# Mutating an antibody Fv against a nucleotide pyrophosphohydrolase

A phenylalanine on a loop between helices lay at the centre of the site on the target, a nucleotide pyrophosphohydrolase, and both chains of the antibody Fv gathered around its ring. All structures described here were modelled, and every effect on binding is a prediction, not a measurement.

Target sequence: MESLNKILDTSFVAGLARDPKDVALKVGEESGELQSAILYNETMENVVNETSDIIISSVDCAFLYYRNKGFITKENFISLLEDSISKKVDKWYKKYVEDLE

Starting Fv: VH: DVQLQESGPGLVKPSQSLSLTCSVTGYSITSGYYLSWIRQFPGNKLEWMGYIYSDGTKKFNPSLKSRFSITRDTSKNQFFLKLNSVTTEDTATYYCTRISEDESGFAFWGQGTSVTVSS VL: DIQLTQTTSSLSASLGDRVTISCRASQDILKLLNWYQQKPDGTVKLLIYYASRLASGVPSRFTASGSGRDYSLAISNLEQEDIATYFCQQSLQLPATFGGGTKLEIK

Numbering is sequential along each chain. Binder residues are marked heavy or light, and all others belong to the target.

In the starting model, the central Phe71 was surrounded by heavy Tyr34, Tyr51, Ile99 and Phe106 and by light Ser91 and Leu94. The heavy chain also covered the target's Phe12, Gly15 and Leu16, while the light chain lay along the helix bearing Asn76, Ser79, Leu80 and Asp83. Each step mutated the template, meaning the best design so far, and only a predicted improvement was carried forward.

## The Asn76 helix and the walls around Phe71

In step 1, histidine in place of light Tyr49 gave a binder predicted to be equivalent to the template. This framework tyrosine had only grazed Glu75 and Asn76, whereas the histidine hydrogen-bonded to Asn76. Heavy Ser31 also gained contact with Val13, but the backbone of heavy Glu103 lost its bond to Thr73, so gains and losses may have cancelled.

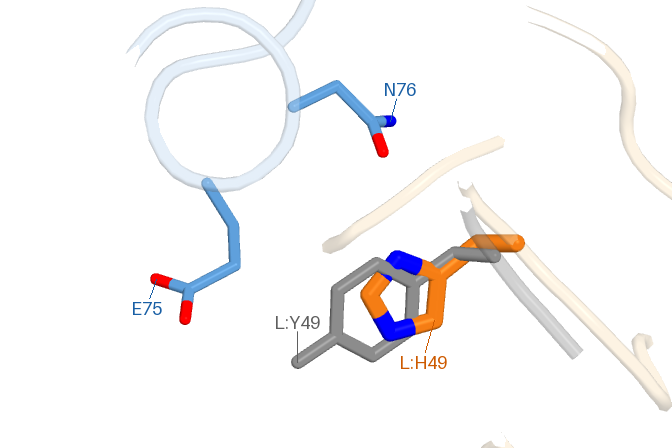
Histidine (orange) in place of light Tyr49 (gray), with target Glu75 and Asn76 in blue. The close-ups each come from a single predicted structure, whose polar contacts are dashed; the description keeps to bonds found in a majority of the models.

Step 2 put asparagine in place of heavy Tyr33 and arginine in place of heavy Tyr51, and the Fv was predicted to bind far worse. Heavy Tyr33 had hardly reached Phe12, but heavy Tyr51 had rested against both Leu16 and Phe71. The variant could not be placed reliably on the target. A charge beside those nonpolar residues is a plausible cause, although neither mutation was tested alone.

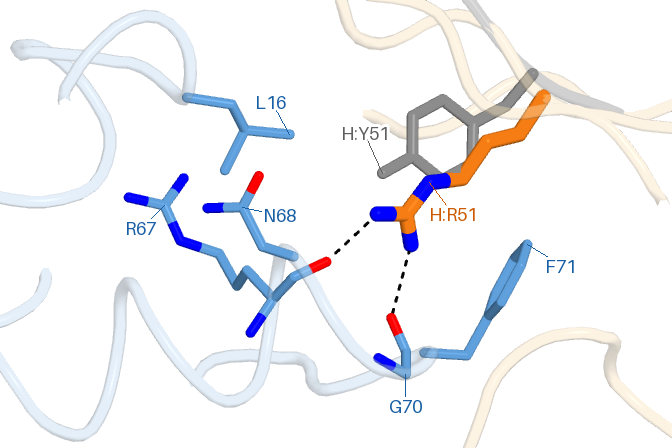
Arginine in place of heavy Tyr51, with target Leu16, Arg67, Asn68, Gly70 and Phe71.

The step 3 variant, modelled with proline in place of heavy Ser36, seemed no different as a binder. The serine had been at the margin of Phe71. Proline packed against the ring, and heavy Tyr34 gained a hydrogen bond to the Ile72 backbone. The contacts do not explain why these additions brought no benefit.

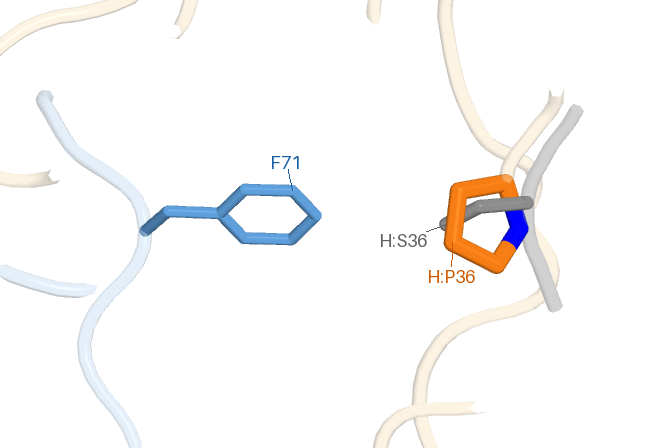
Proline in place of heavy Ser36, with target Phe71.

With glutamate in place of heavy Tyr51 and isoleucine in place of light Tyr50, in step 4, predicted affinity fell steeply. The heavy tyrosine had covered Leu16 and Phe71. The light one had lain across Ser79, Leu80 and Asp83, hydrogen-bonding to Asp83 and the Ser79 backbone. No dependable model of the complex emerged. Each chain had lost an interface ring, and either loss could have been responsible.

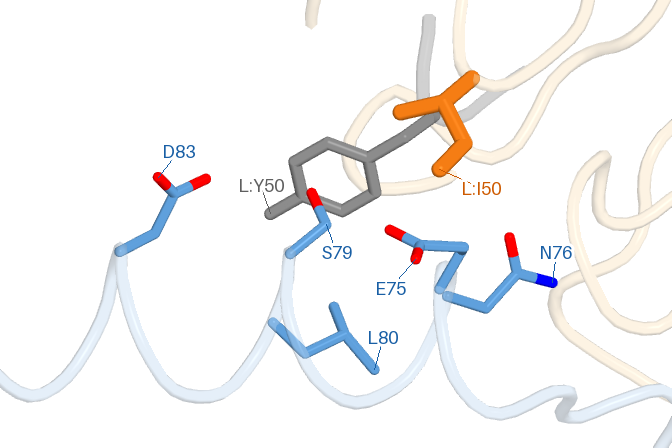
Isoleucine in place of light Tyr50, with target Glu75, Asn76, Ser79, Leu80 and Asp83.

When step 5 introduced arginine in place of light Leu32, predicted binding was greatly weakened. The leucine had sat against Ile72 and Asn76, and with arginine the binding arrangement became uncertain. This single mutation suggests that the spot suits a compact nonpolar side chain and cannot easily house a long, charged one.

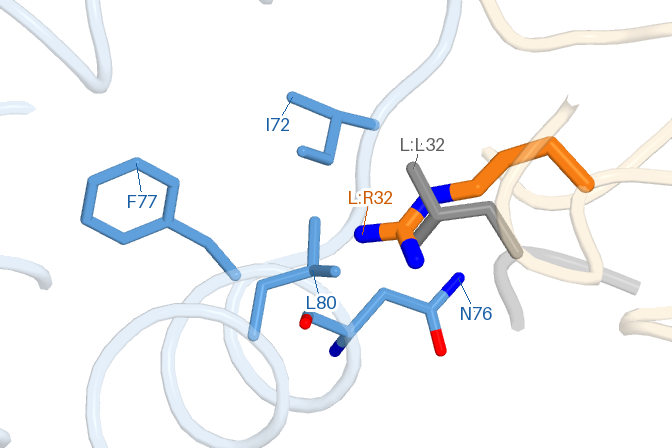
Arginine in place of light Leu32, with target Ile72, Asn76, Phe77 and Leu80.

## The CDR3 loops and the central target loop

In step 6, alanine in place of heavy Gly32 and arginine in place of light Leu92 gave a predicted binder on a par with the template. The glycine's faint contact with Phe12 disappeared. The leucine had skimmed Lys69, Gly70 and Ile72, and the arginine skimmed only Lys69 and Gly70. Light Leu30 also came away from Leu80. Both mutated positions were peripheral, which probably explains their tolerance.

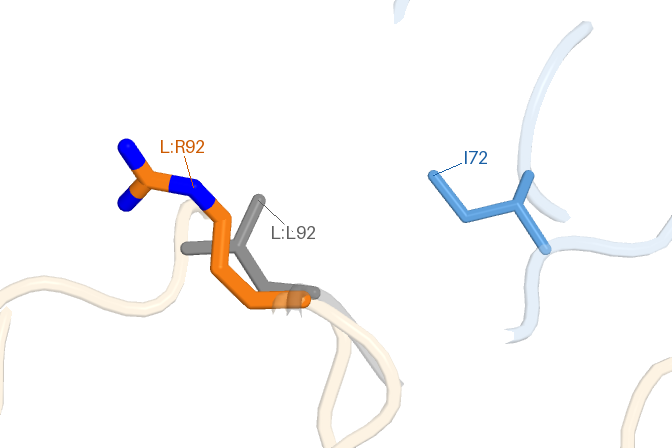
Arginine in place of light Leu92, with target Ile72.

Step 7 put glycine in place of light Ser91, and the Fv was predicted to bind better. The serine had packed against Phe71 and hydrogen-bonded to Asn76. Glycine gave up both contacts but kept the backbone-to-backbone bond with Phe71.

Light Asn34 now bonded to Asn76, light Tyr49 packed against Glu75, and the backbone bond to Thr73 passed from heavy Glu103 to heavy Ser104, while light Leu30 lost Leu80. Removing the side chain may have let neighbouring residues settle more closely onto the target. This variant became the template.

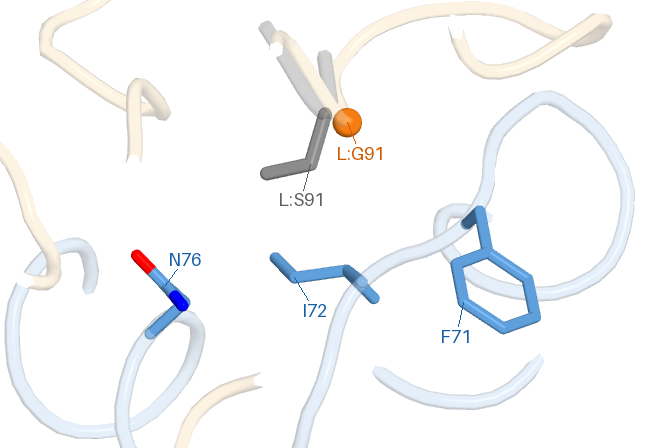
Glycine in place of light Ser91, with target Phe71, Ile72 and Asn76.

Modelled with tryptophan in place of heavy Ile99 and glutamate in place of heavy Ser104, the step 8 variant appeared to be a weaker binder. The isoleucine had touched Phe71 and Thr73, but tryptophan kept only Phe71. The serine had packed against Glu75 and bonded through its backbone to Thr73 and Asn76, whereas glutamate made no lasting contact. Some heavy-chain packing at Phe12 and Gly15 also went, despite gains elsewhere. Crowding by the indole, repulsion from Glu75, or both could account for the result.

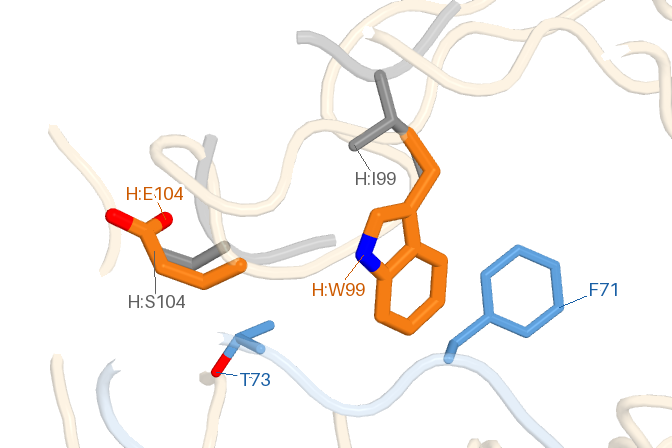
Tryptophan in place of heavy Ile99 and glutamate in place of heavy Ser104, with target Phe71 and Thr73 and the old binder superimposed on the new pose.

With proline in place of both heavy Gly105 and light Lys31, in step 9, computed affinity dropped sharply. The glycine had only brushed Thr73, and its replacement packed against Phe71 and Thr73. The light-chain proline, however, forfeited the lysine's salt bridge to Asp83. Light Asn34 also lost its bond to Asn76, and the Thr73 bond reverted from heavy Ser104 to heavy Glu103. The missing charge pair and a constrained CDR-H3 backbone are both plausible causes, and this step did not separate them.

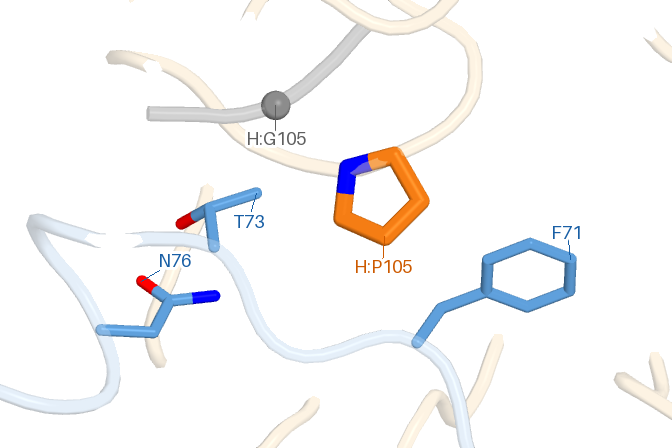
Proline in place of heavy Gly105, with target Phe71, Thr73 and Asn76.

When step 10 introduced glutamine in place of light Gly91, modelled binding was much weakened. Glutamine packed against Phe71 and hydrogen-bonded to its backbone and to Asn76, but the bond between the two backbones vanished. Heavy Ile99 and Ser104 lost their contacts with Thr73, and heavy Tyr34 lost Phe12. Glycine thus outperformed both serine and glutamine, which suggests that space here mattered more than side-chain contacts.

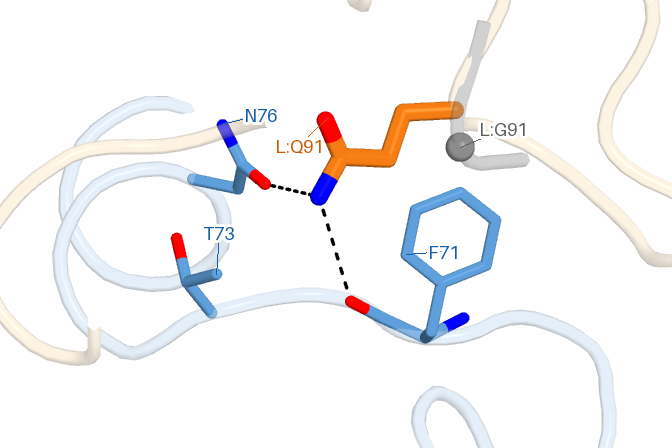
Glutamine in place of light Gly91, with target Phe71, Thr73 and Asn76.

## The Phe71 pocket and the patch from Phe12 to Ala17

In step 11, serine in place of heavy Tyr34 gave a far poorer predicted binder than the template. The tyrosine had spanned Phe12 and Phe71, while serine scarcely reached Phe71. The effect spread into CDR-H2, where heavy Tyr53 lost its bond to the Phe12 backbone and, along with heavy Asp55, its packing against Gly15. The large ring probably tied the two hydrophobic regions together.

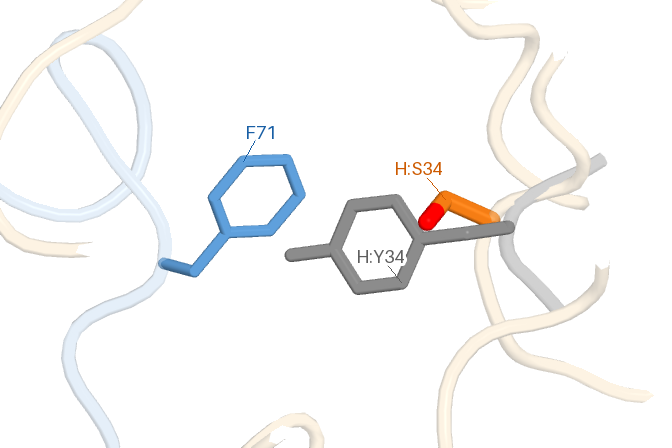
Serine in place of heavy Tyr34, with target Phe71 and the old binder superimposed on the new pose.

Step 12 put proline in place of light Ala96, and the Fv was predicted to bind better. Both residues packed against Phe71, and elsewhere heavy Ser104 lost contact with Glu75, so the contacts alone do not explain the gain. Proline may have filled the pocket more snugly or steadied CDR-L3. It joined light Gly91 in the template.

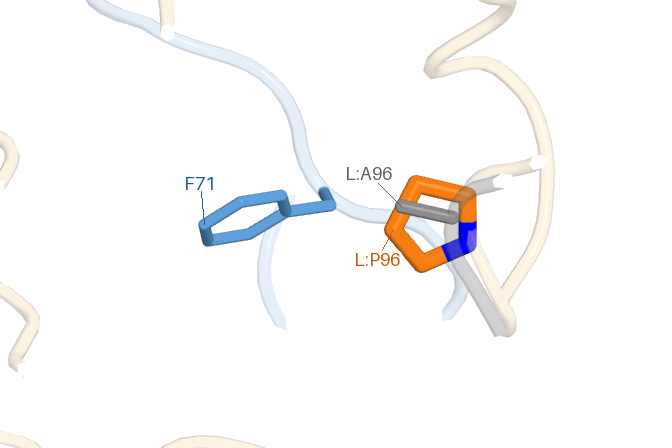
Proline in place of light Ala96, with target Phe71.

The step 13 variant, with valine in place of heavy Thr57, seemed neither stronger nor weaker in the model. Valine kept the threonine's contact with Leu16 and added Ala17. The two side chains have similar branched shapes, and the hydroxyl apparently mattered little.

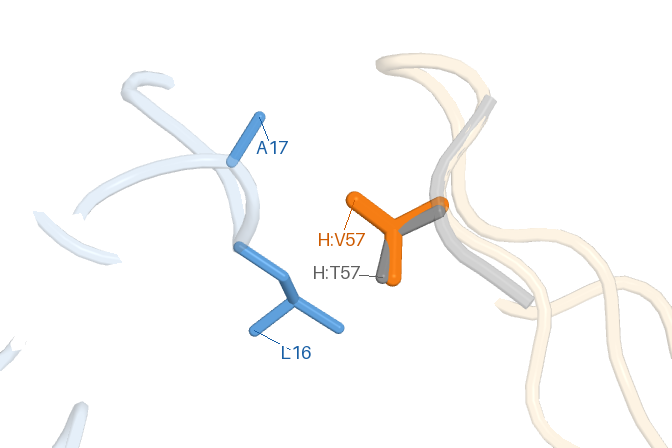
Valine in place of heavy Thr57, with target Leu16 and Ala17.

With phenylalanine in place of heavy Tyr53 and threonine in place of heavy Ser100, in step 14, predicted affinity rose. Phenylalanine lost the tyrosine's hydrogen bond to the Phe12 backbone but still lay against Phe12, Gly15 and Leu16. Threonine, like serine, only grazed Phe12. Heavy Tyr34 gained packing with Leu16 and a hydrogen bond to Arg67, while heavy Asp55 came away from Gly15.

Removing the hydroxyl may have let the neighbouring rings fit this nonpolar patch better, but the gain cannot be assigned to either mutation alone. Both entered the template.

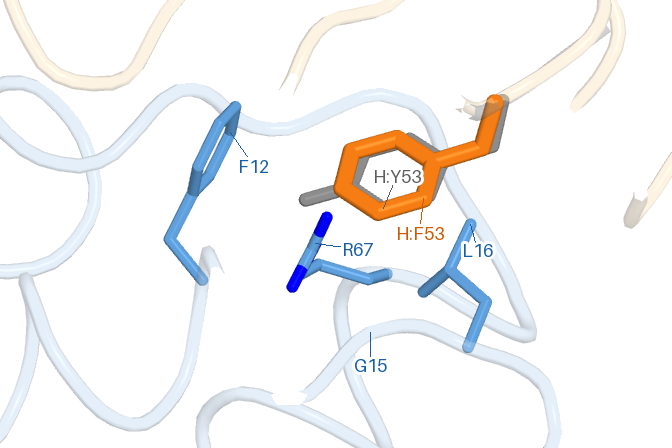
Phenylalanine in place of heavy Tyr53, with target Phe12, Gly15, Leu16 and Arg67.

When step 15 introduced isoleucine in place of both heavy Ser36 and heavy Tyr51, predicted binding was severely weakened. Heavy Ile36 lacked even the serine's slight contact with Phe71, and heavy Ile51 kept Phe71 but lost Leu16. The Fv shifted on the target. New polar contacts formed, including a salt bridge from heavy Glu101 to Arg67, but heavy Tyr34 left Leu16 and Phe71, and heavy Phe53 left Phe12. Either mutation may have disturbed the aromatic packing, and the polar gains apparently could not replace it.

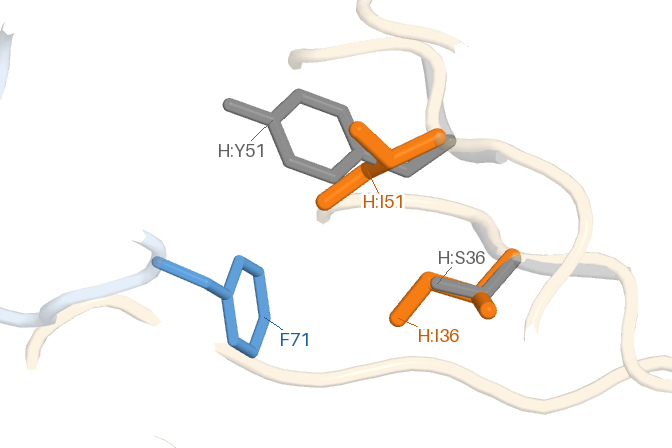
Isoleucine in place of heavy Ser36 and heavy Tyr51, with target Phe71 and the old binder superimposed on the new pose.

## The helix face around Asp83

In step 16, histidine in place of light Tyr50 gave a much poorer predicted binder than the template. Histidine still packed against Ser79 and Leu80, but lost the tyrosine's packing and hydrogen bond with Asp83 and its backbone bond to Asn76. The salt bridge from light Lys31 to Asp83 also broke, heavy Ser104 lost its bond to Asn76, and light Leu32 left Tyr66. The longer reach of tyrosine and its hydroxyl probably anchored this edge of the interface.

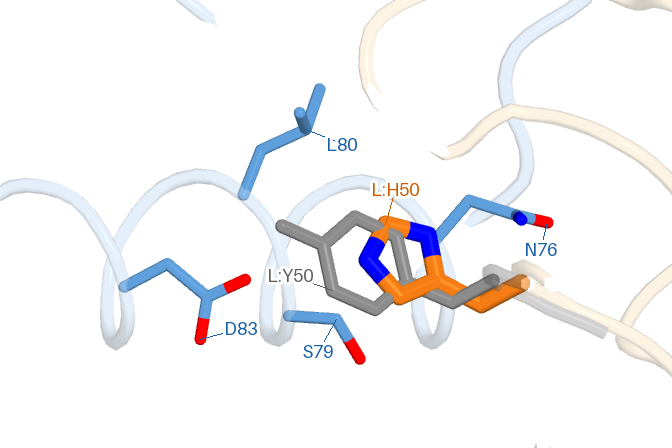
Histidine in place of light Tyr50, with target Asn76, Ser79, Leu80 and Asp83.

## The interface as a whole

The best design came from step 14 and carried light Gly91, light Pro96, heavy Phe53 and heavy Thr100. It was predicted to bind far better than the starting Fv, and its interface was modelled with confidence.

Final Fv: VH: DVQLQESGPGLVKPSQSLSLTCSVTGYSITSGYYLSWIRQFPGNKLEWMGYIFSDGTKKFNPSLKSRFSITRDTSKNQFFLKLNSVTTEDTATYYCTRITEDESGFAFWGQGTSVTVSS VL: DIQLTQTTSSLSASLGDRVTISCRASQDILKLLNWYQQKPDGTVKLLIYYASRLASGVPSRFTASGSGRDYSLAISNLEQEDIATYFCQQGLQLPPTFGGGTKLEIK

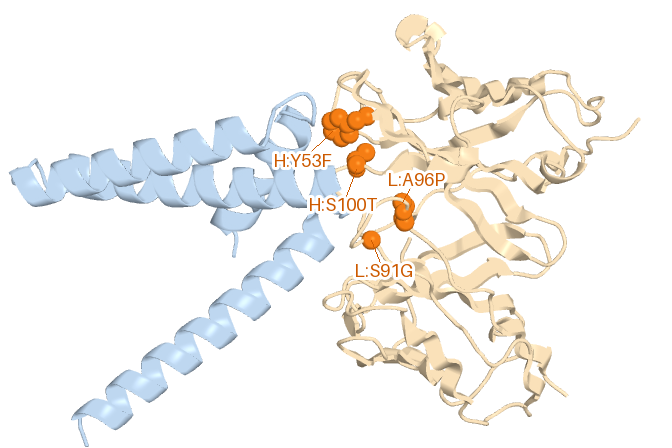
The final complex, with the target in pale blue, the binder in pale orange and side chains that differ from the start as orange spheres.

The predictions favoured a close nonpolar pocket for Phe71, built from heavy Tyr34, Tyr51, Ile99 and Phe106 and light Pro96, with glycine at light 91 bonding to the target backbone. They favoured aromatic rings at heavy 34, 51 and 53 over the Phe12 and Leu16 patch, although heavy 51 was only mutated alongside other positions and heavy 53 did not need its hydroxyl. Along the helix, the preferred design kept a compact hydrophobic residue at light 32, tyrosine at light 50, and a lysine at light 31 paired with Asp83.

The models argued against bulk at light 91, arginine at light 32, and smaller side chains at heavy 34 or light 50. On the weaker evidence of paired mutations, they also disfavoured replacing heavy Tyr51, or placing tryptophan at heavy 99, glutamate at heavy 104, or proline at heavy 105 or light 31. Overall, they favoured a close fit around Phe71 with the flanking contacts intact over simply adding new contacts.